A methionine on one of the target's helices lay at the heart of the site, with several binder side chains gathered around it and a glycine-rich loop and basic residues nearby. The target was a DUF3842 family protein from Eubacteriales, possibly one domain of it, and the binder was a 115-residue nanobody. Nothing was measured at the bench: all structures were computed, and each effect was judged from the predicted interface.

Target sequence: MRILLIDGQGGRMGKELCARILSRFPGVDLVCVGTNSMATAVMLKGGATAAATGENAICVCAKEADLIVGPIGIVIADSMLGEITPAMALAVAQSRAKKILLPTNRCNHLVAGIRDQTISVLLDDALEKMERLINDAGTCS

Starting nanobody: QVQLVESGGGLVQAGGSLRLSCAASGFTISGEYAYWYRQAPGKEREWVAAIFEDDDDIEYADSVKGRFTISRDNAKNTVYLQMNSLKPEDTAVYYCYVDNGRDYWGQGTQVTVSA

A model of the two together, with the target as the first chain:
Amino acid sequence: MRILLIDGQGGRMGKELCARILSRFPGVDLVCVGTNSMATAVMLKGGATAAATGENAICVCAKEADLIVGPIGIVIADSMLGEITPAMALAVAQSRAKKILLPTNRCNHLVAGIRDQTISVLLDDALEKMERLINDAGTCS
Amino acid sequence: QVQLVESGGGLVQAGGSLRLSCAASGFTISGEYAYWYRQAPGKEREWVAAIFEDDDDIEYADSVKGRFTISRDNAKNTVYLQMNSLKPEDTAVYYCYVDNGRDYWGQGTQVTVSA
């Protein structure tokens, strides 16, 4: 199971996800890619050991991932004040990986059916969903 | 209500200094990730400086390293950007950004550096 974690702008959500993923799933194959170098540096502070920055890294890593995690803006072209290029959004959307997308206000969009929640609640839910996908992938049924 | 208000921008000659302030209300800035960004006419918004959980955990863009200093005054709930040795290339609207799990941006303050 290869997990691709993408974040942009300040990278705080990515750092907190990275730390929780590595704590919850020790030994998991985690690659962290920032849309900018600051986001990458912040995710490294979360414990990332495989990290890269930029459009080509996202496009390449998205093809190899089994699971992609990040803010919902990573599938919306020109989101995050333009940090998400059309090529990035397309590569993520067309990837065979399953997507866990966190509806933060970073994308400046409203998501119907979702109530305002703290980042901690969103992170907990993301980890629960990851656990389900990881456990399902290990099942031989 | 969360609000960020920048101040301290203005017109300055090359080689001069300015200090920008970002006053936060509706939350406590201590322990939060705070950033300065800038956007020059016709260019994309770019990161300038960041201060993280610890007040000594700081990063700068290469273009401003050694000239700009980010700091935080937790008693005043304010983030600062001290800009020294200003160049015409530093002309931009400067934005305060805070990541406390949600994205908060200030309105921006104009900095103009004349040759």
């Amino acid at each position: 199971m290869r997990i691709l974690l993408i974040d942009g702008q300040g990278g705080r959500m990515g750092k907190e996800l990275c730390a929780r993923i590595l704590s919850r799933f020790p030994g998991v194959d985690l690659v962290c890619v920032g849309t900018n170098s600051m986001a990458t540096a912040v995710m490294l502070k979360g414990g990332a050991t495989a990290a890269a920055t930029g459009e080509n890294a996202i496009c390449v890593c998205a093809k190899e991932a089994d699971l992609i995690v990040g803010p919902i803006g990573i599938v919306i072209a020109d989101s995050m004040l333009g940090e998400i290029t059309p090529a990035m959004a397309l590569a993520v959307a067309q990837s065979r990986a399953k997507k866990i997308l966190l509806p933060t206000n970073r994308c400046n969009h409203l998501v119907a059916g979702i109530r305002d929640q703290t980042i901690s609640v969103l992170l907990d839910d993301a980890l629960e969903k990851m656990e389900r996908l990881i456990n399902d992938a290990g099942t031989c049924s | 209500q969360v609000q960020l208000v920048e101040s301290g921008g203005g017109l300055v000659q090359a080689g001069g200094s300015l200090r920008l302030s970002c006053a936060a209300s509706g939350f406590t800035i201590s322990g939060e990730y705070a950033y300065w960004y800038r956007q020059a006419p016709g260019k994309e918004r770019e990161w300038v400086a960041a201060i993280f959980e610890d007040d000594d955990d700081i990063e700068y863009a290469d273009s401003v390293k050694g000239r700009f200093t980010i700091s935080r005054d937790n008693a005043k709930n304010t983030v600062y950007l001290q800009m020294n040795s200003l160049k015409p290339e530093d002309t931009a609207v400067y934005y305060c950004y805070v990541d406390n799990g949600r994205d908060y941006w200030g309105q921006g303050t104009q900095v103009t550096v004349s040759a």

Residues were numbered sequentially along each chain, not by an antibody scheme. Every substitution was made in the binder, and each variant was built on the best design so far, called the reference.

D57P/D103Y replaced two aspartates. In CDR2, Asp57 had formed a salt bridge with the target's Lys45. In CDR3, Asp103 had paired with and rested against the target's Arg106, while its backbone hydrogen-bonded to Asn105. The variant was expected to be a weaker binder. It could not be placed confidently on the target, so its contacts were unknown. Removing both charges was a plausible cause, though proline may also have strained the loop.

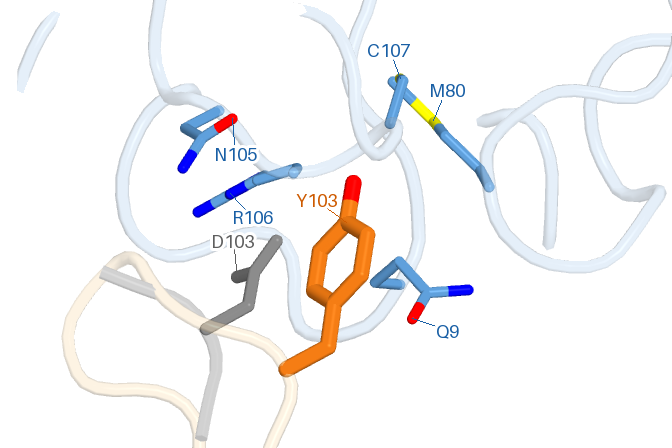
D103Y near target Asn105 and Arg106, with the old side chain in gray, the new one in orange and target residues in blue. Only one of the repeated predictions is pictured each time, with dashes for its possible hydrogen bonds; the text counts only contacts that most of the models share.

E59L/R102N changed Glu59 in CDR2, which lay against the target's Met38, and Arg102 in CDR3, which touched the target's Asn105 and formed a salt bridge with Asp116. The pair was predicted to boost binding greatly and became the reference. Leu59 covered target Met38 and Ala41, Asn102 hydrogen-bonded to Asn105, and the binder's Trp47 gained a hydrogen bond to target Ser37, although some contacts elsewhere were lost. Leucine probably suited the nonpolar helix face better than a carboxylate, but neither substitution was tested alone.

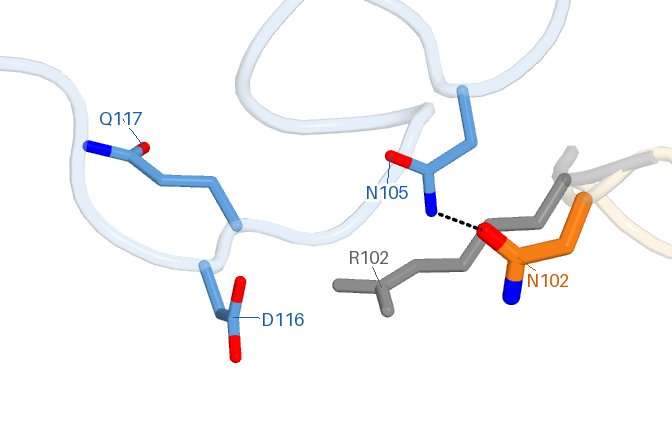
R102N beside target Asn105, Asp116 and Gln117.

G31R/Y33D altered CDR1, where Gly31 only grazed the target's Arg12, while Tyr33 leaned on Arg12 and Lys15 and hydrogen-bonded to the lysine. This combination was predicted to diminish binding. Arg31 remained peripheral. Asp33 formed a salt bridge with Arg12 but no longer reached Lys15, and the binder's Asp99 lost its backbone hydrogen bond to Arg12. The new charge pairing may have been a poor trade for the ring, though the two effects could not be separated.

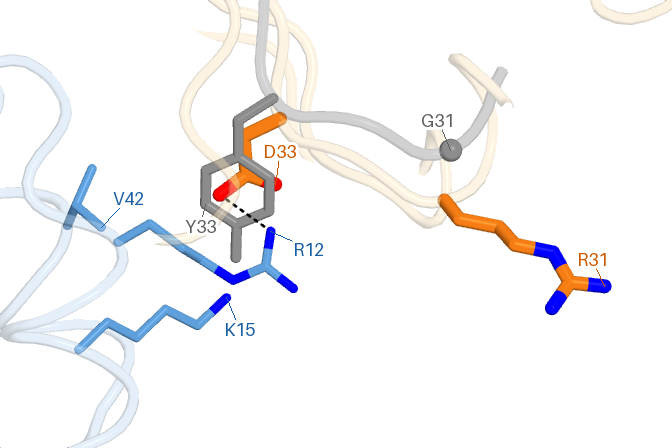
G31R/Y33D with target Arg12, Lys15 and Val42.

F52D replaced a CDR2 phenylalanine that sat against the target's Val42 and Lys45. A weaker binder was expected. Asp52 lost both contacts and only brushed target Lys15. Despite the nearby lysines, the position seemed to call for nonpolar bulk, which can cover both a valine and the hydrocarbon stem of a lysine.

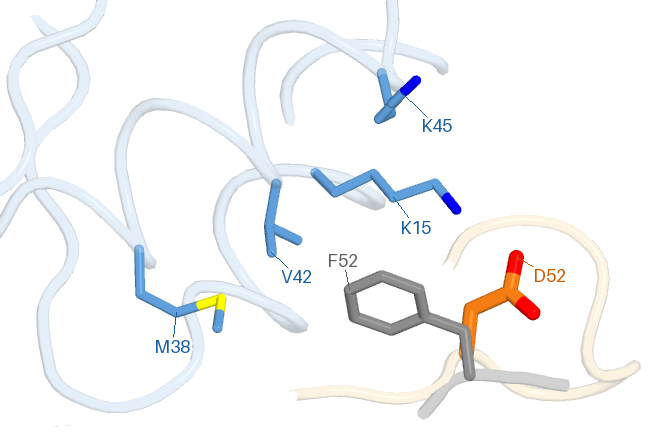
F52D among target Lys15, Met38, Val42 and Lys45.

F52M exchanged the same ring, over target Val42 and Lys45, for methionine. This variant was expected to be a stronger binder and was carried forward. Met52 kept both contacts and also reached target Lys15, while the binder's Leu59 shifted from Met38 toward Val42. A flexible nonpolar chain may have fitted between the helices more easily than a rigid ring.

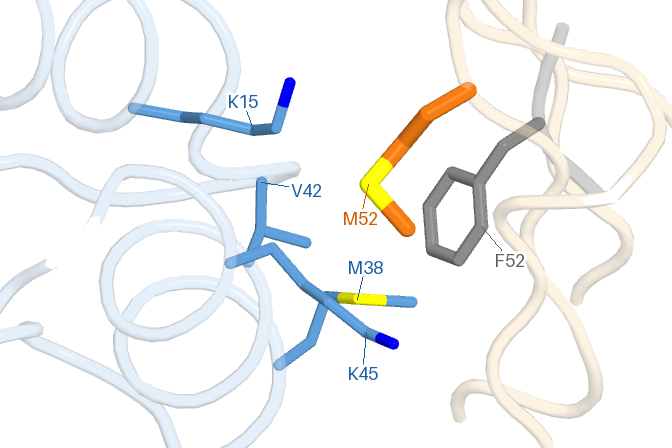
F52M with target Lys15, Met38, Val42 and Lys45.

A50S added a hydroxyl to Ala50, a CDR2 residue nestled against the target's Met38. The substitution was predicted to diminish binding sharply. Ser50 hardly met the methionine, and the binder's Met52 lost contact with target Lys15. A hydroxyl is costly to bury without a hydrogen-bond partner, which could explain so large an effect from one atom.

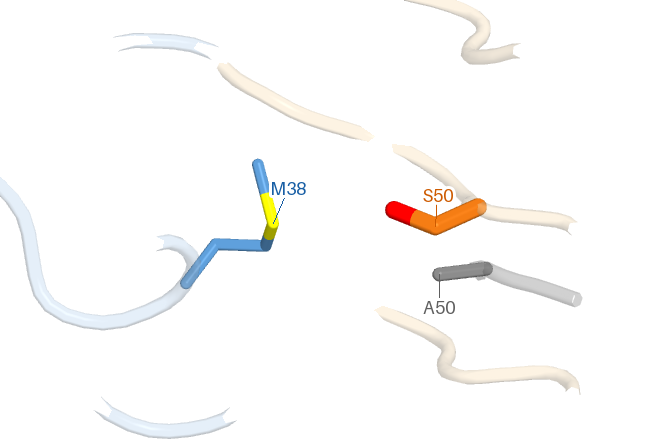
A50S next to target Met38.

G31N gave a side chain to Gly31, at the fringe of the target's Arg12. Predicted binding was essentially unchanged, and the reference stayed. Asn31 was just as marginal a contact, consistent with a position outside the main interface.

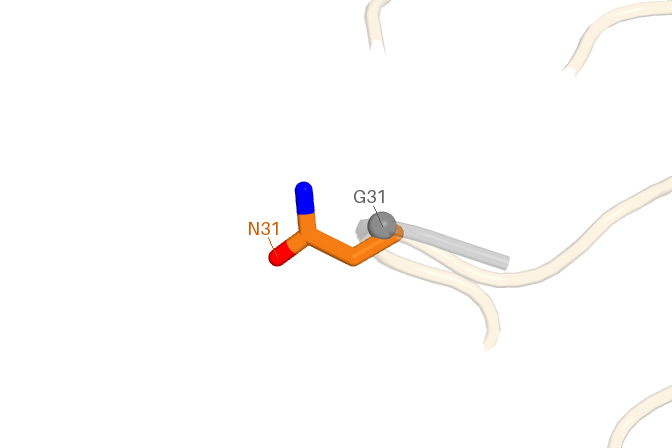
G31N, with no target residue close enough to be drawn.

G31N/Y33D combined that peripheral substitution with replacement of Tyr33, which in this reference touched target Arg12, Lys15 and Val42 and hydrogen-bonded to Lys15. The variant was expected to be a much weaker binder. Asp33 contacted only Arg12, including a salt bridge, and the binder's Met52 and Glu53 also lost hold of Lys15. Since G31N alone had been neutral, Y33D was the likely cause.

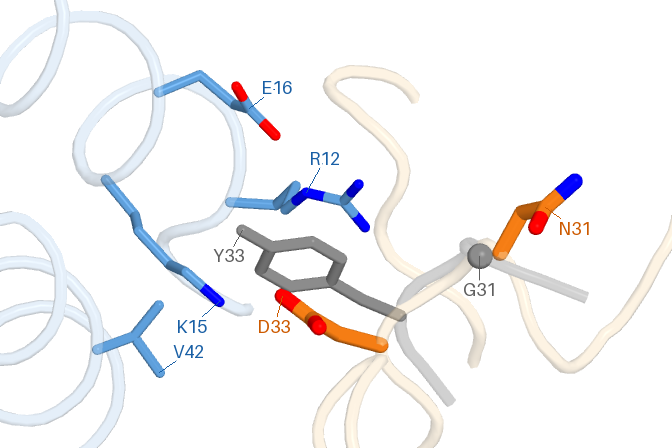
G31N/Y33D near target Arg12, Lys15, Glu16 and Val42.

N100M changed a CDR3 asparagine that made only glancing contact with the target's Arg12 and Ile119. It was predicted to leave binding about the same and was not kept. Met100 came no closer to either, although the binder's Asp103 regained its salt bridge with target Arg106. The nonpolar side chain apparently found little to bury against.

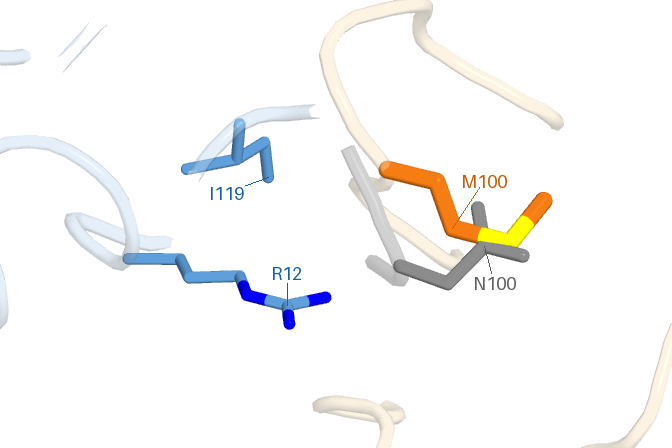
N100M with target Arg12 and Ile119.

L59M replaced the leucine lying across the target's Ala41, Val42 and Lys45. It was predicted to diminish binding. Met59 touched the same residues, so its own contacts did not explain the result; farther away, the binder's Asp99 lost a salt bridge with target Arg106. Branched leucine may simply have fitted this surface more snugly.

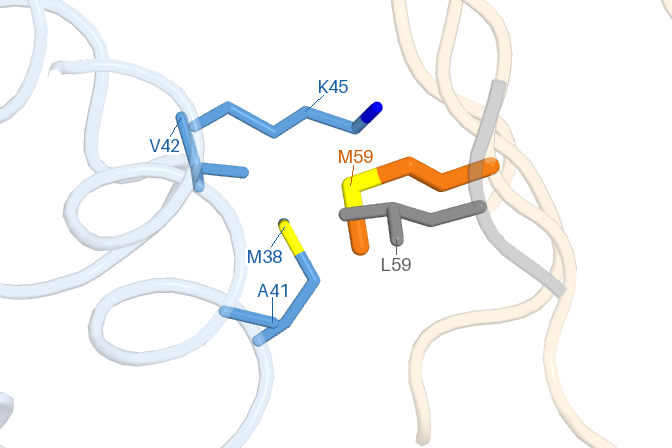
L59M against target Met38, Ala41, Val42 and Lys45.

D57W put tryptophan in place of the aspartate paired with the target's Lys45. A far weaker binder was expected. Trp57 lay on Val42 and Lys45, but the salt bridge was gone, the binder's Met52 lost contact with Lys45, and Asp99 lost its pairing with target Arg106. Together with D57P/D103Y, this suggested that the negative charge at position 57 mattered more than added nonpolar surface.

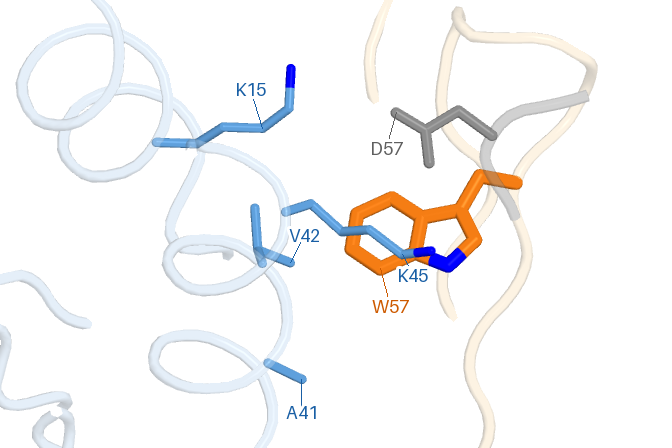
D57W near target Lys15, Ala41, Val42 and Lys45.

Y33M substituted methionine for the tyrosine that spanned target Arg12, Lys15 and Val42. The change was predicted to diminish binding substantially. Met33 still touched Arg12 and Val42, but the hydrogen bond to Lys15 vanished, and neither Met33 nor the binder's Met52 lay against that lysine. Nonpolar bulk alone seemed insufficient.

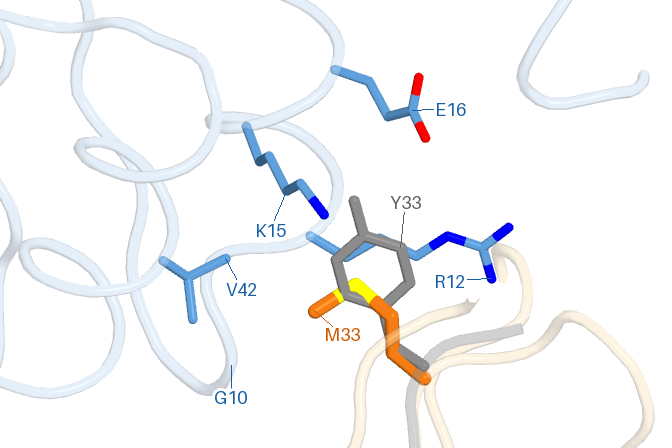
Y33M with target Arg12, Lys15 and Val42.

Y33E placed glutamate at the same position, removing the ring and the hydroxyl that had engaged target Arg12, Lys15 and Val42. This variant, too, was expected to be a much weaker binder. The model found no reliable arrangement for the complex. Across aspartate, methionine and glutamate, the simplest inference was that tyrosine's broad face and hydrogen-bonding tip were needed together.

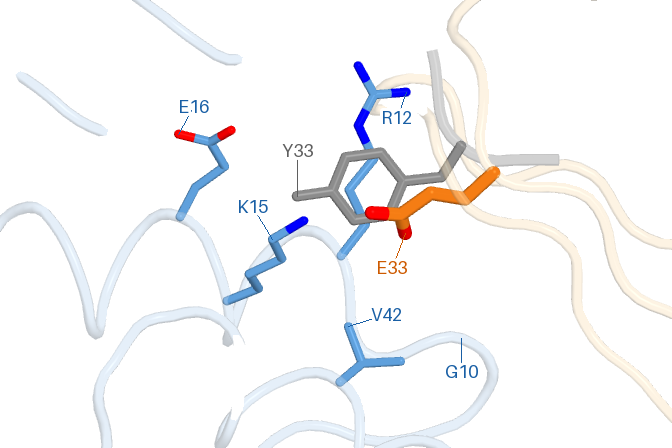
Y33E near target Arg12, Lys15, Glu16 and Val42.

A50S/L59Q introduced polar groups at Ala50, against the target's Met38, and at Leu59, over Ala41, Val42 and Lys45. The pair was predicted to diminish binding severely. Its docking was too uncertain for contacts to be read. Both substitutions plausibly mismatched the nonpolar patch, but A50S alone had already caused a large drop, leaving the share of L59Q unknown.

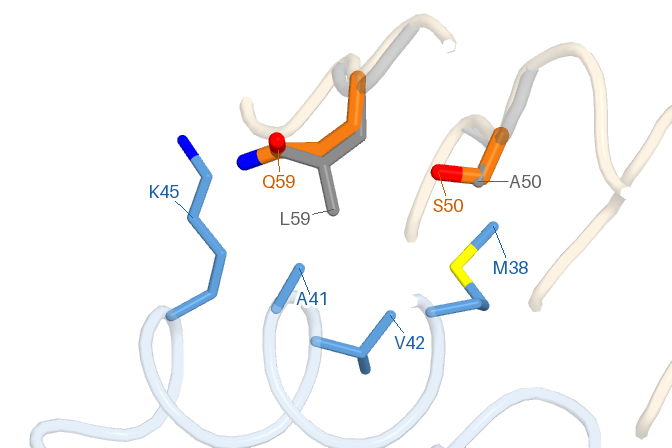
A50S/L59Q laid onto the reference's pose, with target Met38, Ala41, Val42 and Lys45.

E32D shortened a CDR1 glutamate that formed a salt bridge with the target's Arg12. It was predicted to boost binding and became the reference. Asp32 scarcely reached Arg12, while in the framework Arg45 gained contact with target Leu81, and Trp47 with target Gln9 and Asn36. The local contacts did not explain the gain, though a small shift in how the nanobody sat might have.

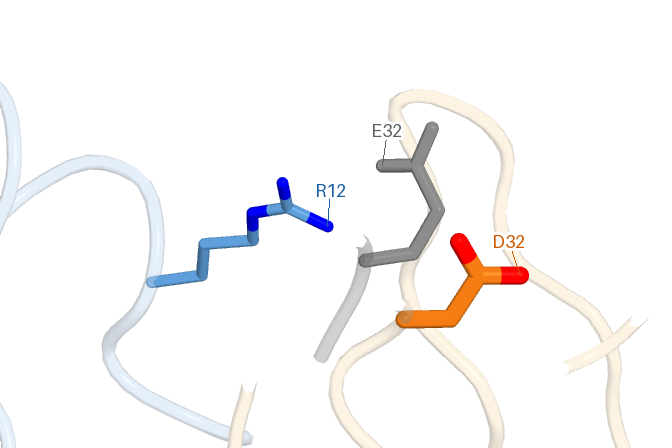
E32D beside target Arg12.

The best design overall carried E32D/F52M/E59L/R102N. It had a confidently modelled interface and was expected to be a far stronger binder than the starting nanobody.

Final nanobody: QVQLVESGGGLVQAGGSLRLSCAASGFTISGDYAYWYRQAPGKEREWVAAIMEDDDDILYADSVKGRFTISRDNAKNTVYLQMNSLKPEDTAVYYCYVDNGNDYWGQGTQVTVSA

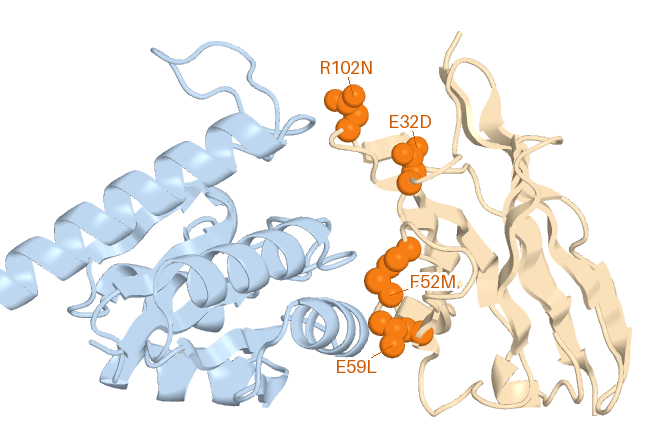
The final complex, with the target in pale blue, the binder in pale orange and the side chains that differ from the start as orange spheres.

The predictions favored nonpolar cover for the target's helix from Met38 to Lys45, with alanine at binder position 50, methionine at 52 and leucine at 59. They also favored Tyr33 across target Arg12 and Lys15, and Asp57 paired with target Lys45. Aspartate was preferred to glutamate at binder position 32, whereas positions 31 and 100 were indifferent to the single substitutions tried.

Other contacts in the final model were never tested individually. The binder's Tyr35 hydrogen-bonded to the backbone of target Gly10, Asp99 engaged Arg12, and Asp103 paired with Arg106, while framework Arg45, Trp47 and Trp105 met the target's loops around Gln9, Asn36, Leu81 and Glu83. The predictions argued against polar side chains at binder positions 50 and 52, against giving up the charge at 57, and against trading Tyr33 for an acid merely because its target neighbors were basic.